# Minibinder edits against a RelE/ParE family toxin

The target is a RelE/ParE family toxin from a type II toxin-antitoxin system in Weeksellaceae.

Target sequence, possibly one domain of the protein: MRVVFTKIAEISYGEILQFLSEVWTQREMNVFIDDVESIVTQLMEGKYRMFQKSQAGTRSALIGKKHVRMFFRKENENQINVILFFDMRQNPEKIIDLL

The site spans strands, loops and helices, combining nonpolar side chains with charged groups and exposed backbone. The binder is a helical miniprotein of 69 residues.

Starting binder: MTIEKLEKKIDKLVEKYGNEKAKIVKRFFDKAKSKGIPVEEIASALYVLMEILGMPDAQKELYNFVKSN

On the target, the strands contribute Ser54, Phe71, Arg73, Ile83, Leu84 and Phe86, and a helix near the C-terminus adds Pro92, Glu93, Ile95 and Ile96. Thr6 to Ile8 and the loop residues Gln55, Ala56, Met88 and Leu99 also take part.

All structures and binding outcomes here are computed, not measured. Each candidate makes one edit to the current lead, the best design so far, and is compared with it.

## 1. Lys60 to Leu

Changing Lys60 to Leu likely makes the binder tighter than the starting design. Both side chains, in helix 4, only graze target Gln55. Nearby, the backbone of binder Pro56 gains a hydrogen bond to that glutamine, while binder Gln59 loses its packing against it, so the benefit may be indirect. This candidate becomes the current lead.

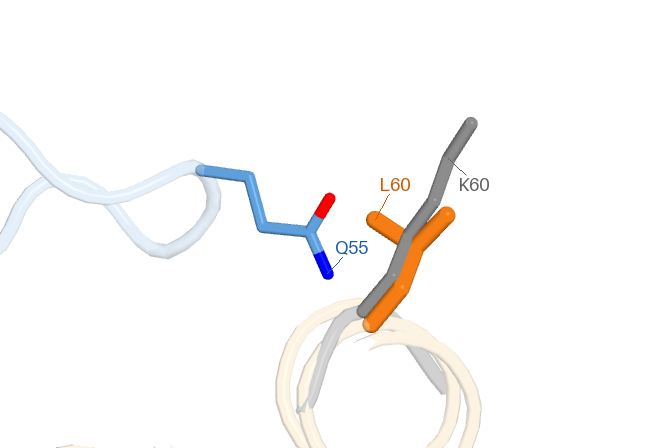
Lys60 to Leu, with the old side chain in gray, the new one in orange and target Gln55 in blue. These views use one predicted model apiece and draw its polar contacts as dashes; a bond that most other predictions lack is treated as absent in the text.

## 2. Ile24 to Met

The binder is altered from Ile24 to Met, and its predicted grip tightens. In helix 2, isoleucine touches only target Glu93, whereas methionine also reaches Pro92 and Ile96. The longer, flexible chain probably covers more of the target helix's nonpolar surface. Binder Lys35 also gains a hydrogen bond to the backbone of target Leu99. The edit is carried forward.

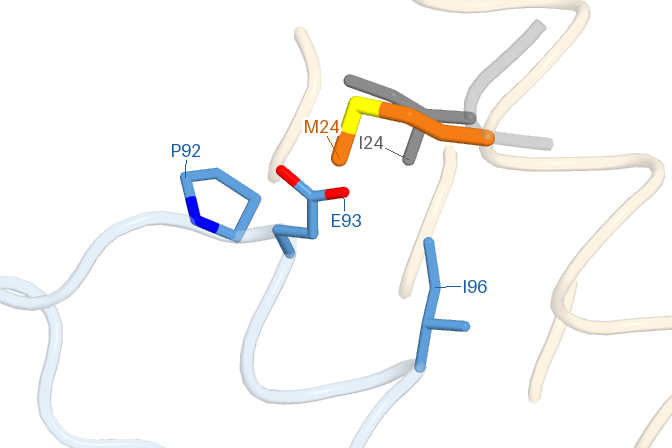
Ile24 to Met, with target Pro92, Glu93 and Ile96.

## 3. Glu51 to Asp

When Glu51 to Asp is applied, binding should persist essentially unchanged. Glutamate in helix 3 rests against target Ser54; aspartate keeps that contact and the negative charge while adding a hydrogen bond to the serine. Binder Ser44 and Gln59 gain hydrogen bonds and Pro56 loses one, without clear net benefit. The current lead stays.

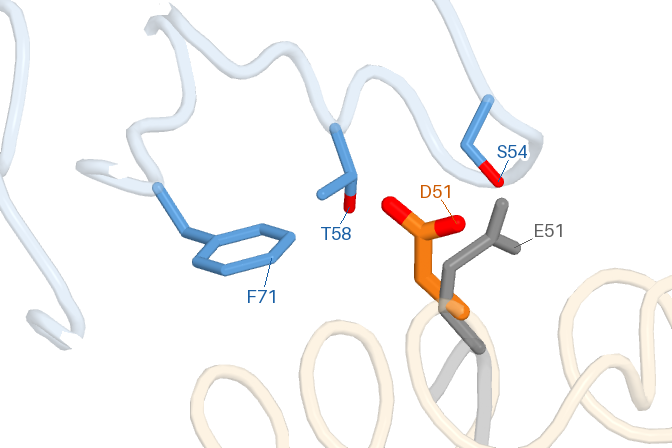
Glu51 to Asp, with target Ser54, Thr58 and Phe71.

## 4. Ile52 to Tyr

The Ile52 to Tyr variant reduces predicted binding relative to the current lead. From helix 3, isoleucine nestles among target Phe71, Phe86, Pro92 and Ile95. Tyrosine picks up Met88 but gives up Phe86 and Ile95, suggesting that a rigid ring with a polar tip fits this hydrophobic patch poorly. The edit is dropped.

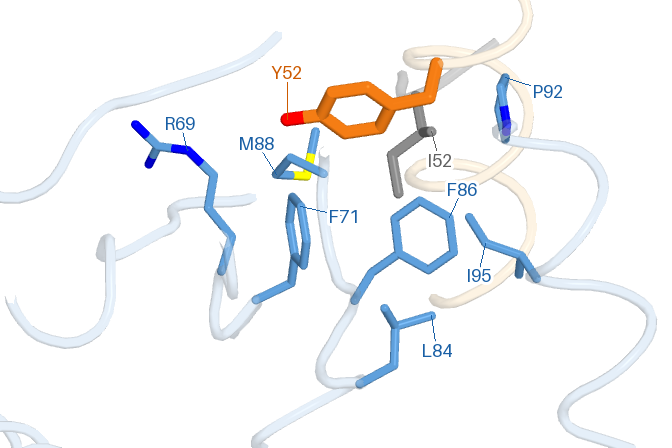
Ile52 to Tyr, with target residues including Phe71, Phe86, Met88, Pro92 and Ile95.

## 5. Ile52 to Met

Ile52 to Met likely makes the binder neither tighter nor looser. Methionine keeps all of isoleucine's partners and adds target Met88. The salt bridge from binder Arg27 to target Glu93 disappears, as does the contact between binder Met24 and target Pro92. Tyrosine incurs those same losses, so its penalty more plausibly comes from local fit. The current lead keeps isoleucine.

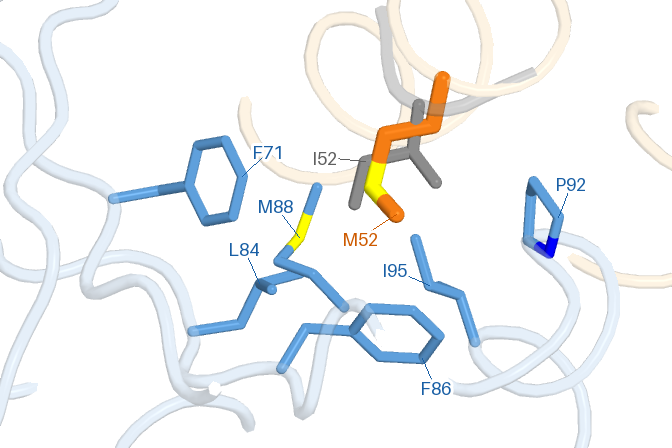
Ile52 to Met, with target Phe71, Leu84, Phe86, Met88, Pro92 and Ile95.

## 6. Glu41 to Lys

Editing Glu41 to Lys loosens the binder's predicted grip. The helix 3 glutamate lies against target Thr6 and Lys7 and hydrogen-bonds to the backbone of Lys7 and Ile8. Lysine finds no lasting contact. It cannot accept hydrogen bonds from backbone amides, and target Lys7 may repel its charge. Glutamate is retained.

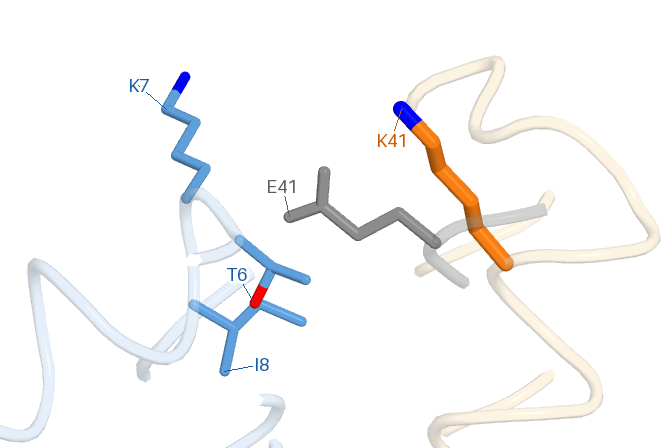
Glu41 to Lys, with target Thr6, Lys7 and Ile8.

## 7. Ser44 to Val

With Ser44 to Val applied, binding should stay about the same. Both residues touch target Ile83 from helix 3, and valine also meets Arg73. Among other shifts, binder Tyr47 loses that arginine and gains target Thr58, so the added bulk may mostly redistribute contacts. The edit is not kept.

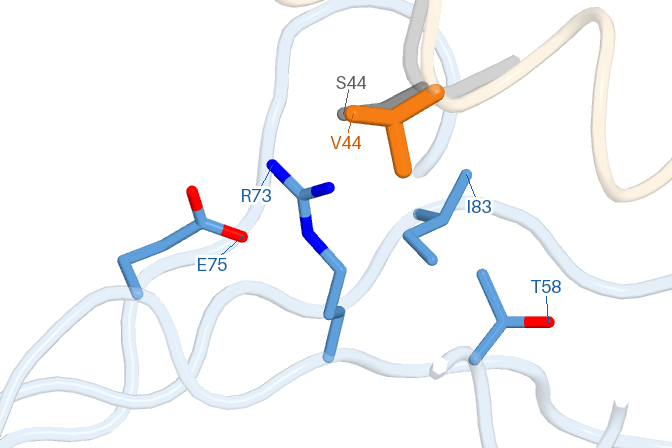
Ser44 to Val, with target Thr58, Arg73, Glu75 and Ile83.

## 8. Gln59 to Met

The Gln59 to Met variant improves predicted binding over the current lead. Glutamine in helix 4 hydrogen-bonds to target Gln55 and touches both it and Ala56. Methionine gives up the bond but lies along Ser54, Gln55 and Ala56. Broader packing here appears to be worth more than a polar bond that water could also supply. This candidate becomes the current lead.

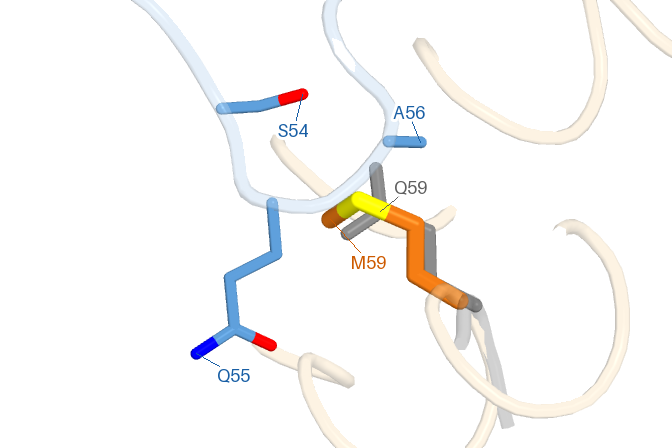
Gln59 to Met, with target Ser54, Gln55 and Ala56.

## 9. Phe28 to Asn

Phe28 to Asn likely makes the binder much looser. The helix 2 ring covers target Ile95, Ile96 and Leu99. Asparagine retains only Ile96, hydrogen-bonding to its backbone, while binder Arg27 and Lys31 lose their links to that residue. A small polar group probably cannot replace the lost hydrophobic burial. The edit is discarded.

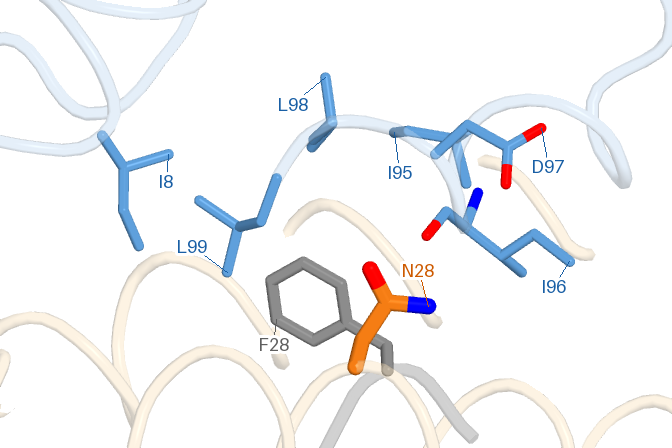
Phe28 to Asn, with target residues including Ile95, Ile96 and Leu99.

## 10. Pro38 to Trp

The binder is altered from Pro38 to Trp, and its modelled grip stays as it was. Neither residue at this loop position makes a sustained contact with the target, so the large ring apparently has nothing to engage. The current lead is unchanged.

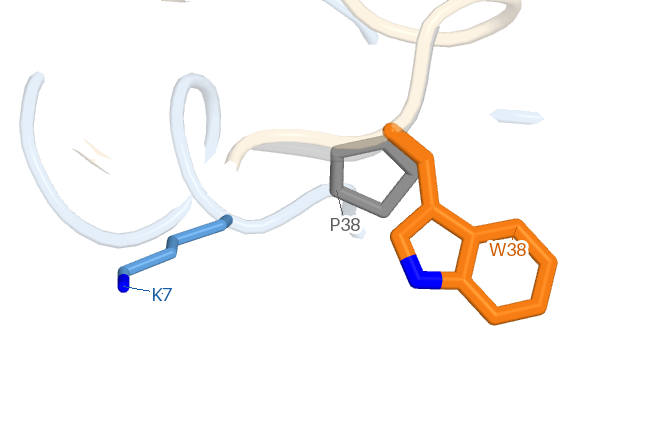
Pro38 to Trp, with target Lys7.

## 11. Lys31 to Phe

When Lys31 to Phe is applied, binding should weaken sharply. Lysine in helix 2 touches target Leu99 and donates a hydrogen bond to the backbone of Ile96. Phenylalanine touches both but cannot form the bond, and binder Met24, Ile37 and Met59 each lose a contact. The end of the target helix may favor a flexible, positive side chain, with a rigid ring unsettling the wider interface. Lysine stays.

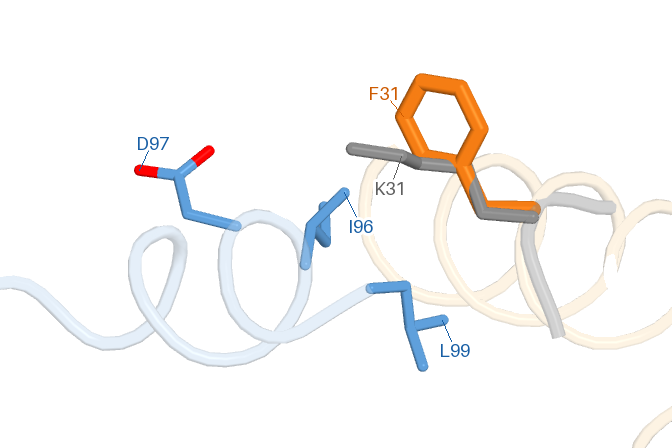
Lys31 to Phe, with target Ile96, Asp97 and Leu99.

## 12. Tyr47 to Leu

The Tyr47 to Leu variant does essentially nothing to predicted binding. Tyrosine in helix 3 spans target Ala56 and Arg73, while leucine reaches only Ala56. New contacts from binder Phe28, Ile52 and Leu60 may compensate, or the arginine contact may matter little. The edit is not carried forward.

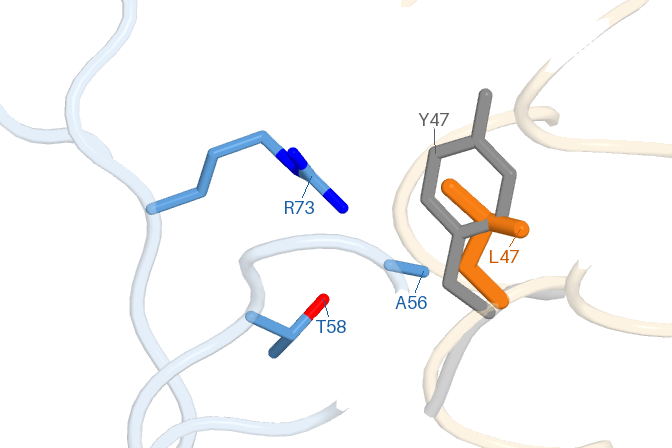
Tyr47 to Leu, with target Ala56, Thr58 and Arg73.

## 13. Ile52 to Val

Ile52 to Val likely leaves the binder about as tight as before. In the current lead, isoleucine meets target Phe71, Phe86, Met88 and Pro92. The shorter valine loses Phe71 and Met88 but gains Ile95. The patch seems to accept nonpolar, nonaromatic side chains of several sizes. Isoleucine remains.

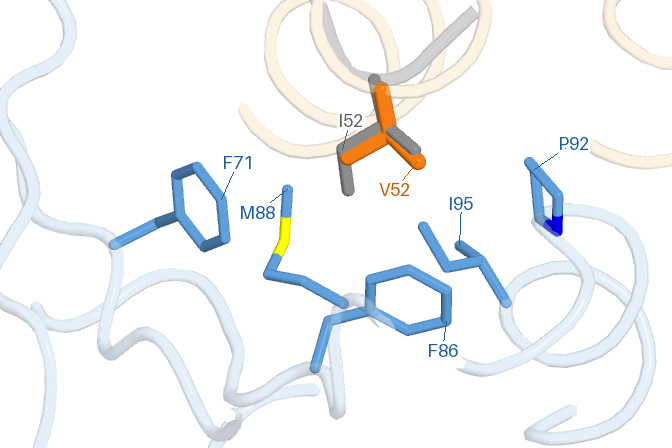
Ile52 to Val, with target Phe71, Phe86, Met88, Pro92 and Ile95.

## 14. Phe28 to Leu

Editing Phe28 to Leu keeps the predicted grip about the same. Leucine holds target Ile95 and Ile96 but not Leu99. Binder Leu49 loses target Ile95, and binder Lys31 loses its hydrogen bond, so that bond alone is unlikely to explain candidate 11. The contrast with asparagine suggests that position 28 needs hydrophobicity more than a ring. The current lead stands.

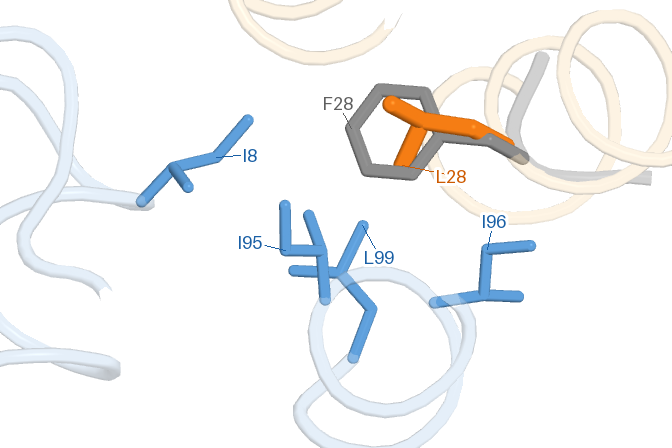
Phe28 to Leu, with target Ile8, Ile95, Ile96 and Leu99.

## 15. Lys31 to Arg

With Lys31 to Arg applied, binding should hold steady. Arginine preserves the hydrogen bond to the backbone of target Ile96 and the contact with Leu99, adding some packing against Ile96. This fits a preference for a long, positively charged side chain. The edit is not adopted.

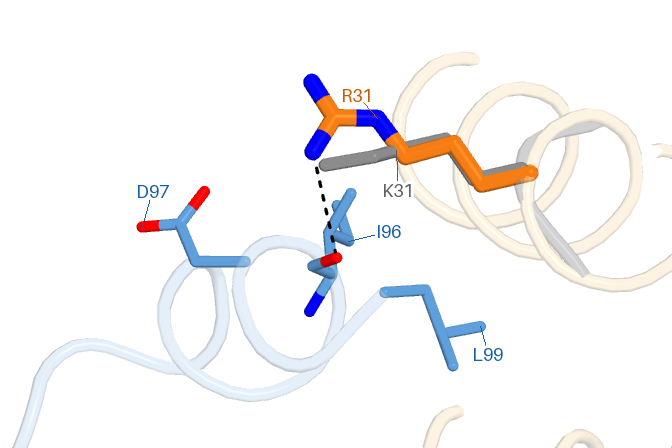
Lys31 to Arg, with target Ile96, Asp97 and Leu99.

## 16. Met59 to Gly

The Met59 to Gly variant reduces computed binding. Methionine's contacts with target Ser54, Gln55 and Ala56 shrink to a faint brush with Gln55. Lost packing is the simplest explanation, although glycine may also destabilize helix 4. Methionine is retained.

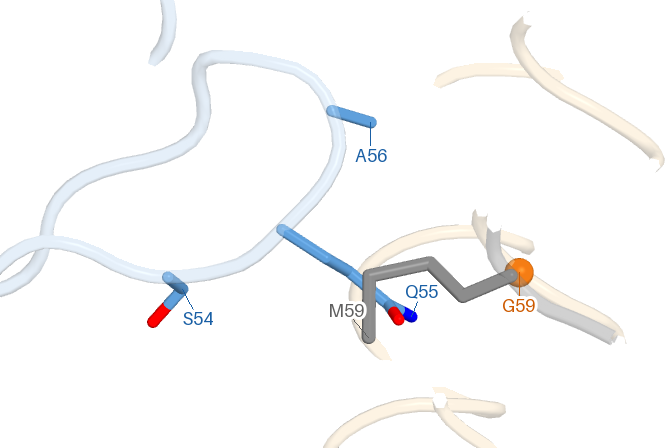
Met59 to Gly, with target Ser54, Gln55 and Ala56.

## 17. Met59 to Arg

Met59 to Arg likely makes the binder looser than the current lead. Arginine hydrogen-bonds to target Ser54 and touches Gln55 but leaves Ala56. Binder Lys31 and Lys35 also lose their bonds to the target backbone. As with glutamine, a long polar chain seems a poor substitute for nonpolar coverage. The edit is dropped.

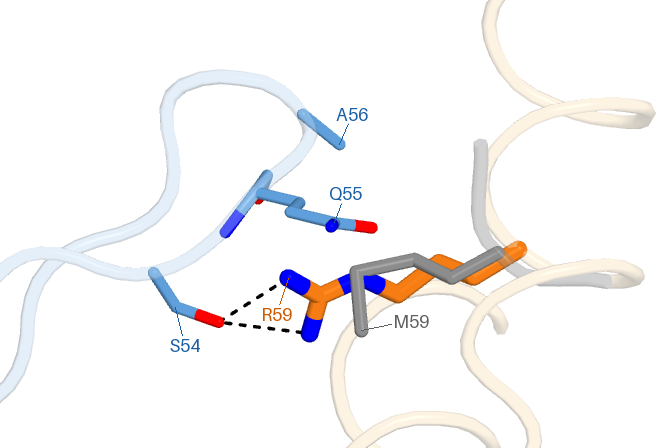
Met59 to Arg, with target Ser54, Gln55 and Ala56.

## 18. Glu51 to Ser

The binder is altered from Glu51 to Ser, and its predicted grip loosens greatly. Glutamate only skims target Gln52, Ser54, Thr58 and Phe71. Serine hydrogen-bonds to target Ser54, which binder Met59 no longer touches. These contacts do not explain so large a loss, though the tolerance for aspartate suggests that negative charge matters. Glutamate stays.

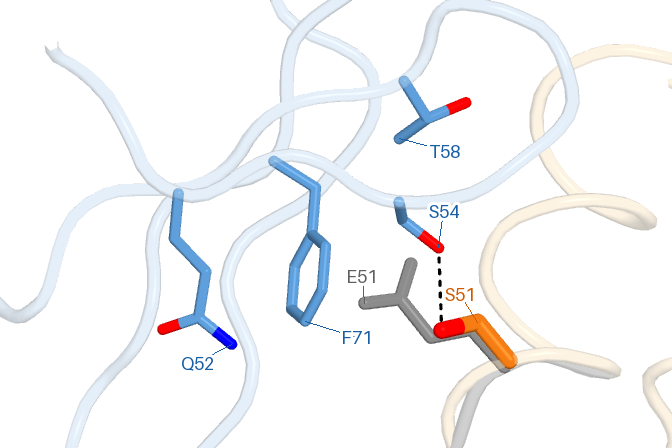
Glu51 to Ser, with target Gln52, Ser54, Thr58 and Phe71.

## The final design

The best design is candidate 8, which combines Lys60 to Leu, Ile24 to Met and Gln59 to Met. It is predicted to bind far better than the starting design, and its interface is modelled with confidence.

Final binder: MTIEKLEKKIDKLVEKYGNEKAKMVKRFFDKAKSKGIPVEEIASALYVLMEILGMPDAMLELYNFVKSN

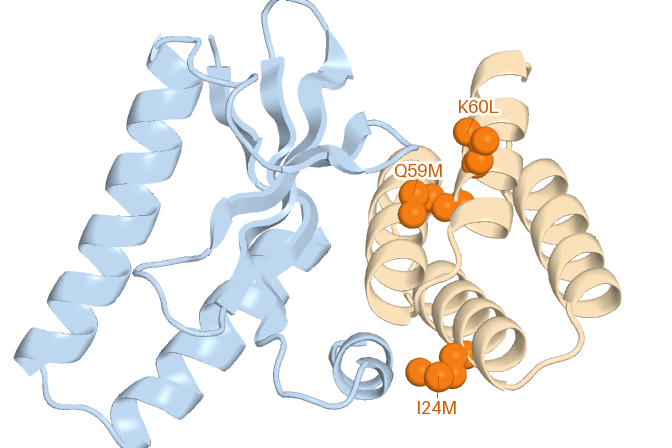
The final complex, with the target in pale blue, the binder in pale orange and side chains that differ from the start as orange spheres.

## What this target wants from a binder

The predictions favor a hydrophobic center. Binder position 28 suits Phe or Leu against target Ile95 and Ile96, and position 52 suits Ile, Met or Val against target Phe86 and Pro92. Binder Val48, Leu49 and Leu53 add nonpolar contacts but are untested. Methionine extends the packing at position 24, over the target helix, and at position 59, along target Ser54 to Ala56. Leucine is favored over lysine at binder position 60 despite little direct contact.

Around that center, the predictions favor keeping certain binder charges: Lys or Arg at 31, Glu at 41, and Glu or Asp at 51. The edits tried at 38, 44 and 47 make little difference.

The largest predicted losses come from Asn at 28, Phe at 31 and Ser at 51. Lys at 41, Tyr at 52, and Gly or Arg at 59 are also disfavored. At both 28 and 59, the predictions argue against trading nonpolar packing for a hydrogen bond.